# Fitting a minibinder to an arginine-rich surface of a DNA glycosylase

The surface this binder covers is dominated by arginines, with a few glycines and aromatic side chains among them. It belongs to the putative 3-methyladenine DNA glycosylase of Aeropyrum pernix. The binder, a 69-residue helical protein, lays its first helix across the site, while its third helix and tail add further contacts.

Target sequence: MGRLLPKSFYYRQPDVVARELLGKILVSCASGACMRCMVTEAEAYFGECDPASRARRGRGRIWRALYGEPGRALVYGMHRQWLLNIVAHSEGMAGAVLLRSCQPLEPPRLDPPPIGPGRLARALSIDRGVDGAPVYERGSPLTLWENPEAVEGFRVACSGRVGVSEDLELPLRFYIAGNPFVSKARVSPAPKHC

Starting binder: SIREEHEILEDQVENFIEYLKDKGFDSSEAESLLADIKYFRDNYPTEKILVALEKRWEAIKEKFGAANF

A model of the two together, with the target as the first chain:
């Protein structure tokens, strides 16, 4: 496992960060024991210009987080699942990356298999308790790390986002092509390349 | 766990109360639902009760044209 991703990594637009989080190592110590997995699927969400962003859902806690400090975890509930997002945007903007799937590394199997965002959160014991956690700090219950072993390469694929009712129709879902730890779900229409 | 699923619904209703207040809408029904979710989370966190709470949640969203919230 390489270096802890610095705060500056997250001070970039969410589509850039989502793509670059593929292959990084997510470490959750929320349960007391630390678990590690490689990010295999992520989605970008922007601010109020994005009809699928929760920034469109009133100026409450989620809105404040999306416009707040990049590199903070944002956790909220949806349909009996916690969803883990990482705030990411250029200064003065808004956005986040939804972590959708990961490949277990330690332990080598997680239950449920972390395929899909609710299952990812459940498998890593992520709940509202890590909301706001700085993923760029060593003492955080949730951190993201460089993965030197991913230097051997993988192919990034992209598509439209999963489960959005109103959409930008952009390729804002990124995943590791051919990896078995990628959710298989109906995606919105989007351009052919990323 | 079923208790955690109550907590997830609680978070959704809390966010919706913030939305309603931001829009200047009456949040009293959602606040009543939130109080019940908290009570049953702590005392009777069961599937049957959670289903009933979820039905109330969907009805409240529909009243405000926010079924997809």
């Amino acid at each position: 496992m390489g270096r802890l991703l610095p705060k500056s990594f997250y001070y970039r637009q969410p589509d850039v960060v989502a793509r670059e989080l593929l292959g990084k190592i997510l470490v959750s110590c929320a349960s007391g024991a630390c678990m590690r997995c490689m990010v295999t699927e992520a989605e970008a969400y922007f601010g109020e210009c994005d009809p699928a962003s929760r920034a469109r859902r009133g100026r409450g806690r989620i809105w404040r987080a999306l416009y707040g400090e990049p590199g903070r975890a944002l956790v909220y509930g949806m349909h009996r699942q916690w969803l883990l997002n990482i705030v990411a945007h250029s200064e003065g903007m808004a956005g986040a990356v939804l972590l959708r799937s990961c490949q277990p590394l330690e332990p080598p199997r997680l239950d449920p298999p972390p395929i899909g965002p609710g299952r990812l959160a459940r498998a890593l014991s992520i709940d509202r308790g890590v909301d706001g956690a700085p993923v760029y700090e060593r003492g955080s219950p949730l951190t993201l790390w460089e993965n030197p072993e991913a230097v051997e390469g993988f192919r990034v694929a992209c598509s439209g986002r999963v489960g959005v009712s109103e959409d930008l129709e952009l390729p804002l879902r990124f995943y590791i092509a051919g990896n078995p730890f990628v959710s298989k779900a109906r995606v919105s229409p989007a351009p052919k390349h990323c | 766990s079923i208790r955690e699923e109550h907590e997830i619904l609680e978070d959704q209703v809390e966010n919706f109360i913030e939305y309603l207040k931001d829009k200047g809408f009456d949040s009293s029904e959602a606040e009543s639902l939130l109080a019940d979710i908290k009570y049953f989370r702590d005392n009777y966190p069961t599937e049957k009760i959670l289903v009933a709470l979820e039905k109330r949640w969907e009805a409240i969203k529909e009243k405000f044209g926010a079924a997809n919230f």

All structures here are computed, so read each effect on binding as a prediction rather than a measurement. Every variant is built on and compared with the baseline, the best design up to that point.

## Helix 1 along the target's Gly77 to Trp82 stretch

The first variant changes binder Gln12 to Glu. The glutamine rests against target Gly77 and Met78 and hydrogen bonds to the backbone of His79.

The modelled interaction gets slightly stronger, and Glu12 enters the baseline. It keeps the same contacts, although binder Asp11 stops touching target Tyr76. Glutamate has nearly the shape of glutamine, so the benefit may come from adding negative charge near a positive surface.

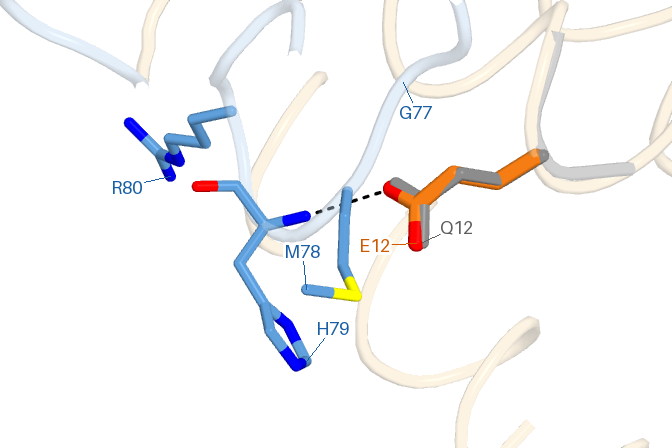
Gln12 to Glu, with the old side chain in gray, the new one in orange, and target Gly77, Met78, His79 and Arg80 in blue. Throughout, dashed lines are the polar contacts of just the one model drawn; the text counts only contacts that most of the models share.

Next comes binder Ile8 to Val, at a position nestled against target Gly77, Arg80, Gln81 and Trp82.

Predicted binding is essentially unchanged, so the baseline keeps Ile8. Valine touches the same residues plus Met78. Elsewhere, binder Glu5 gains a salt bridge to target Arg122 and binder Asp11 settles against Gly77, while binder Asn15 loses target Ile62. Either branched, nonpolar side chain appears to fill this spot adequately.

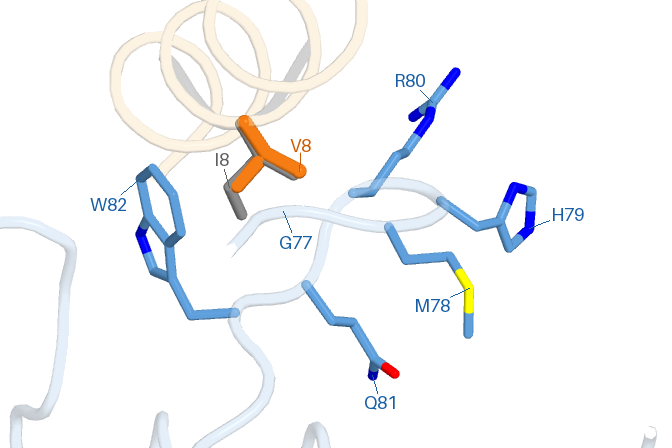
Ile8 to Val, beside the target stretch from Gly77 to Trp82.

Binder Glu5 lies against target Arg80 and forms a salt bridge with it. This variant mutates Glu5 to Tyr.

The design is predicted to bind better and becomes the baseline. Tyrosine stays against Arg80 without the salt bridge. Binder Leu50 loses its contact with that arginine, and binder Glu4 is no longer close to the like-charged target Asp127. Arg80 already has acidic partners in binder Glu47 and Glu54, so a broad, less polar surface may serve it better than another carboxylate.

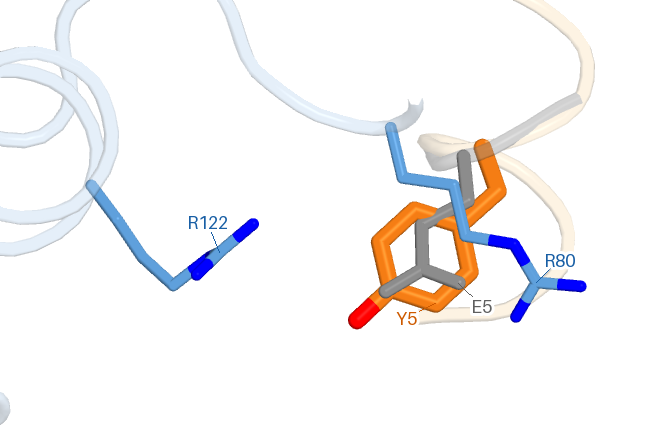
Glu5 to Tyr, with target Arg80 and Arg122.

Three binder mutations now come together: Glu4 to Ser, Tyr5 to Leu and Glu12 to Gln. In the baseline, Glu4 hydrogen bonds to target Trp82, Tyr5 covers Arg80, and Glu12 meets Gly77, Met78 and the His79 backbone.

The result is a large predicted loss, and the variant is dropped. The model cannot place this binder reliably, which leaves no contacts to interpret and no way to blame a single mutation.

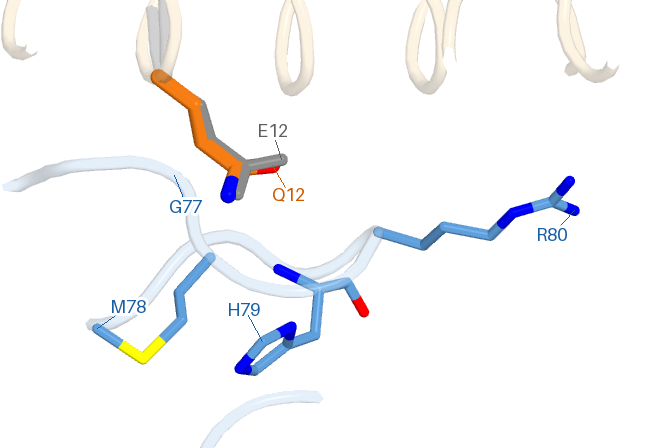
Glu12 to Gln, with target Gly77, Met78, His79 and Arg80.

Another variant combines binder Glu4 to Asn, Ile8 to Val and Trp57 to Phe. Glu4 bonds to target Trp82, and Ile8 sits against Gly77 and Arg80 through Trp82. Trp57, on helix 3, has no lasting target contact.

The calculation slightly favors this set, and all three are carried forward. Asn4 preserves the hydrogen bond, Val8 keeps the same neighbors, and Phe57 stays out of the interface. With the contacts so similar, the source of the gain is unclear.

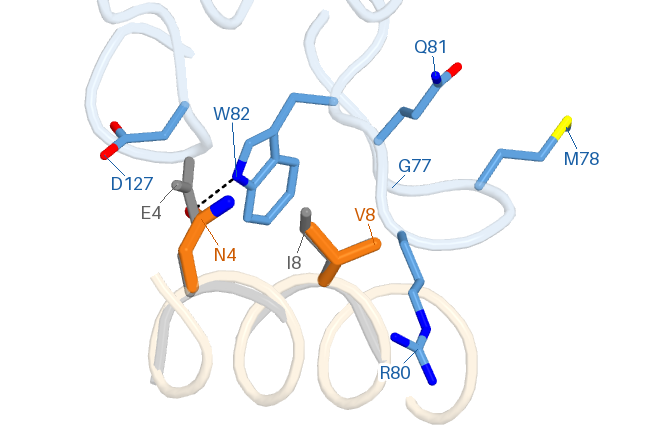
Ile8 to Val and Glu4 to Asn, with target residues including Gly77, Arg80, Trp82 and Asp127.

## The binder's periphery and the surroundings of target Arg80

The next mutations are binder Glu10 to Gln on helix 1, and Phe40 to Tyr and Arg41 to Lys on helix 2. None of the original residues touches the target consistently.

By the model, this variant is more likely to bind, and it becomes the baseline. The replacements make no stable target contacts either. An effect on the binder's own fold is possible, but the interface offers no explanation.

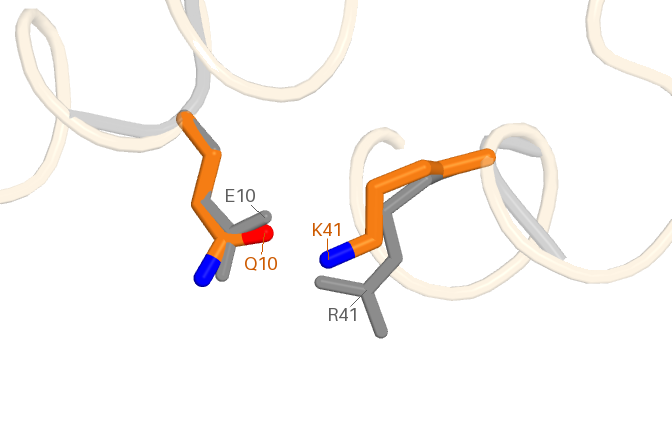
Glu10 to Gln and Arg41 to Lys, with no target residue near enough to draw.

Binder Tyr5 to Gln is then tried with Tyr19 to Gln and Val51 to Tyr. Tyr5 and Tyr19 lean on target Arg80 and Arg57 respectively, while Val51 only grazes Arg80.

The modelled interaction gets weaker, so the baseline stands. Both glutamines still touch their arginines, and Gln5 adds a hydrogen bond to Arg80. Tyr51 remains marginal, and binder Phe69 loses its contact with Arg57. Aromatic rings may cover these arginines better than amides do, although the mutations are not separated here.

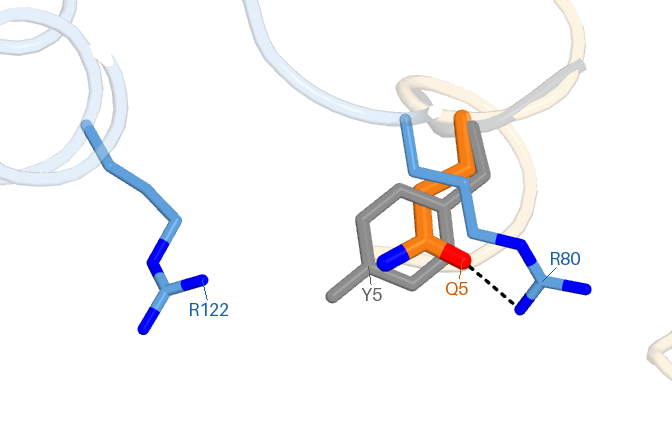
Tyr5 to Gln, with target Arg80 and Arg122.

The following variant takes binder Asn4 to Tyr, Glu12 to Asn and Leu50 to Glu. Asn4 hydrogen bonds to target Trp82, Glu12 spans Gly77 to His79, and Leu50 touches Arg80 in the current baseline.

This combination is disfavored by the calculation and set aside. Tyr4 trades the hydrogen bond for packing against Trp82 and Arg122, and Asn12 retains only Gly77. Glu50 forms a salt bridge with Arg80, but binder Glu47 and Glu54 lose theirs. New hydrogen bonds, from binder Tyr5 to target Arg122 and from the binder's Asn68 backbone to Arg57, evidently do not compensate. Asparagine is probably too short for position 12, and the added acid may simply displace existing partners.

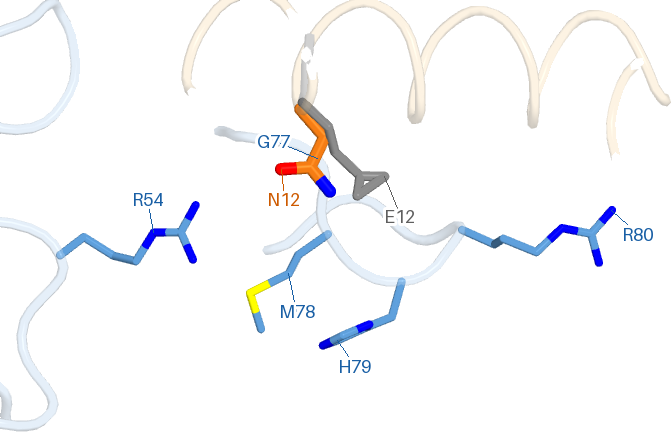
Glu12 to Asn, with target Arg54 and Gly77 through Arg80.

Now consider binder Asn4 to His, Tyr5 to Glu and Glu54 to Gln. The original residues supply, in turn, a hydrogen bond to target Trp82, packing against Arg80 and a salt bridge to Arg80.

The variant is predicted to bind worse and is not kept. Glu5 pairs with Arg80, but Gln54 hardly reaches it, and His4 has no stable partner. Binder Glu14 also loses its salt bridge to target Arg128. These losses seem to outweigh new backbone hydrogen bonds involving target Met78 and Arg57, as well as the separation of binder Glu7 from target Asp127.

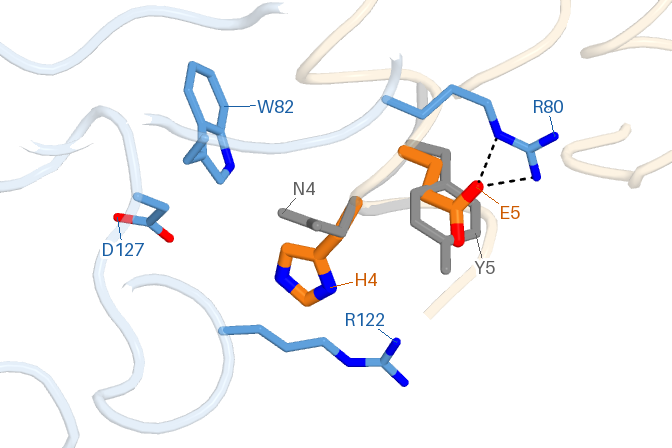
Tyr5 to Glu and Asn4 to His, with target Arg80, Trp82, Arg122 and Asp127.

## The target's Arg57 to Arg64 segment

Further along the site, a variant changes binder Asn15 to Gln, Glu18 to Asp and Phe69 to Gln. Asn15 brushes target Arg61, Ile62 and Tyr76. Glu18 lies on Gly60, hydrogen bonds to the Arg61 backbone and forms a salt bridge with Arg64. Phe69 rests against Arg57.

The model finds this design far less likely to bind, and it is discarded. No dependable bound arrangement emerges. The shorter aspartate may be unable to reach the partners of Glu18, but either of the other mutations could also be responsible.

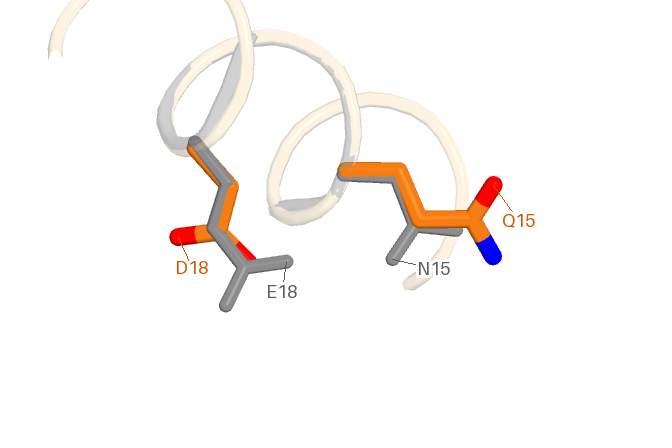
Glu18 to Asp and Asn15 to Gln, with the old binder overlaid on the new pose and no target residue near enough to draw.

## Both flanks of the site and the supporting helices

Binder His6 to Tyr, Tyr44 to Glu and Val51 to Lys are tested together. His6 and the loop residue Tyr44 lack consistent target contacts, and Val51 sits at the edge of target Arg80.

A predicted gain follows, and all three join the baseline. Tyr6 and Glu44 remain outside the interface, and Lys51 only skims Arg80, so direct contacts do not account for the improvement.

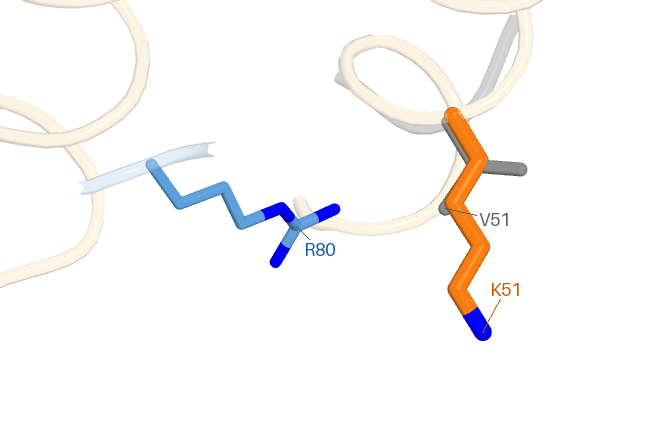
Val51 to Lys, with target Arg80.

Back on helix 1, a variant carries binder Asn4 to Ser, Tyr5 to Leu and Val8 to Ile. Asn4 bonds to target Trp82, Tyr5 lies on Arg80, and Val8 touches both, along with Gly77 and Gln81.

The calculation shows no clear preference, and the baseline is retained. Ser4 scarcely reaches Trp82, Leu5 and Ile8 keep their predecessors' contacts, and binder Leu50 slips off Arg80. This suggests that position 5 needs nonpolar bulk more than a ring as such. Ser4 and Leu5 also appeared in the earlier large predicted loss with Gln12, so their effect may depend on the surrounding sequence.

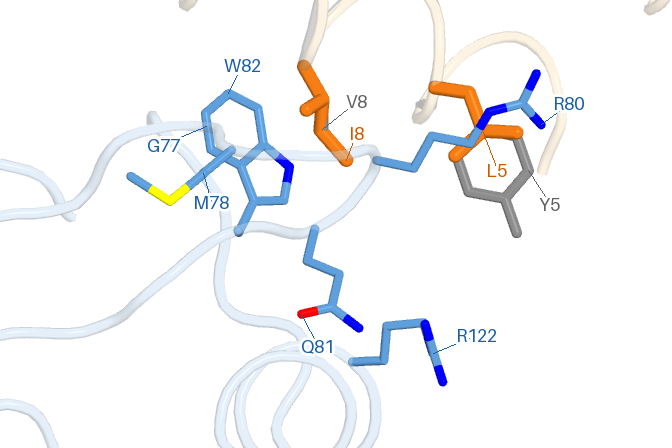
Val8 to Ile and Tyr5 to Leu, with target residues including Gly77, Arg80, Trp82 and Arg122.

On helix 2, binder Tyr40 to Ala removes a ring that has no regular contact with the target.

The modelled interaction holds about level, and Tyr40 stays. Alanine is likewise clear of the target, so this ring probably contributes little to predicted binding.

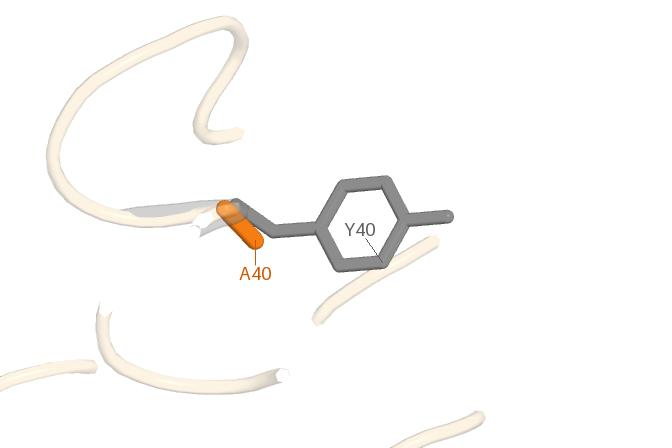
Tyr40 to Ala, with no target residue near enough to draw.

Binder Tyr19 to Thr, Asn68 to Gln and Phe69 to Trp all alter neighbors of target Arg57. The two original rings press against it, and Asn68 hydrogen bonds to it through the binder's backbone.

There is neither a clear predicted gain nor a loss, so the mutations are not adopted. Thr19 touches Arg57 and Gly58, Trp69 maintains the packing, and Gln68 makes only faint contact. This edge appears to accept different side chains while Arg57 remains covered.

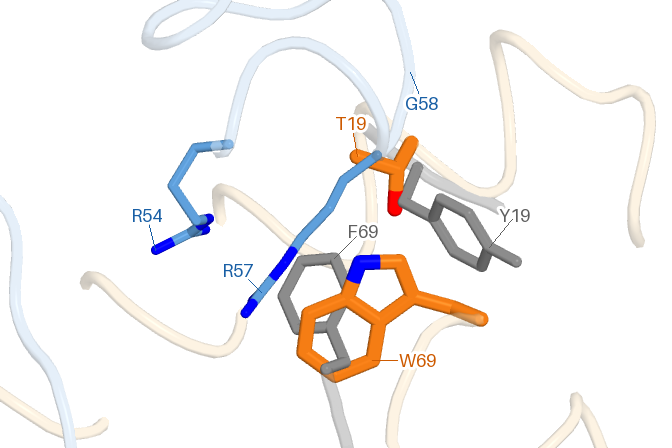
Tyr19 to Thr and Phe69 to Trp, with target Arg54, Arg57 and Gly58.

## The interface as a whole

The best design overall is the baseline that acquired Tyr6, Glu44 and Lys51. It also carries Asn4, Tyr5, Val8, Gln10, Glu12, Tyr40, Lys41 and Phe57. It is predicted to bind far better than the starting binder, and its interface is modelled with confidence.

Final binder: SIRNYYEVLQDEVENFIEYLKDKGFDSSEAESLLADIKYYKDNEPTEKILKALEKRFEAIKEKFGAANF

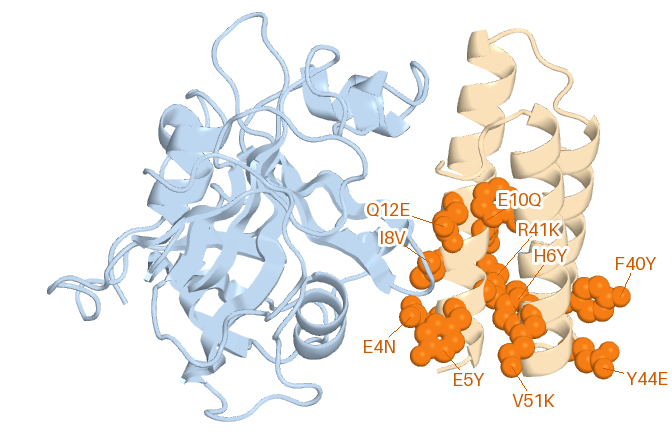
The final complex, with the target in pale blue, the binder in pale orange, and side chains that differ from the start as orange spheres.

The predictions favor a helix that presents acids to the target's arginines. Binder Asp11 pairs with Arg61 and Arg128, Glu14 with Arg128, and Glu18 with Arg64, while Glu47 and Glu54 on helix 3 hold Arg80. None of these is tested alone. The predictions also favor glutamate at binder position 12, long enough to reach the target's His79 backbone.

Among these charges, the model prefers tyrosine at binder position 5, with leucine tolerated in one setting, and accepts valine or isoleucine at position 8. Asparagine suits position 4 beside target Trp82, and an aromatic residue at position 69 can cover target Arg57.

The changes to avoid, all inferred from combined mutations, are shortening binder Glu12 or Glu18, neutralizing Glu54, adding an acid at position 50, and replacing the rings that lie on arginines with glutamine. Positions outside the interface also deserve a look, since they yield predicted gains that the contacts do not explain.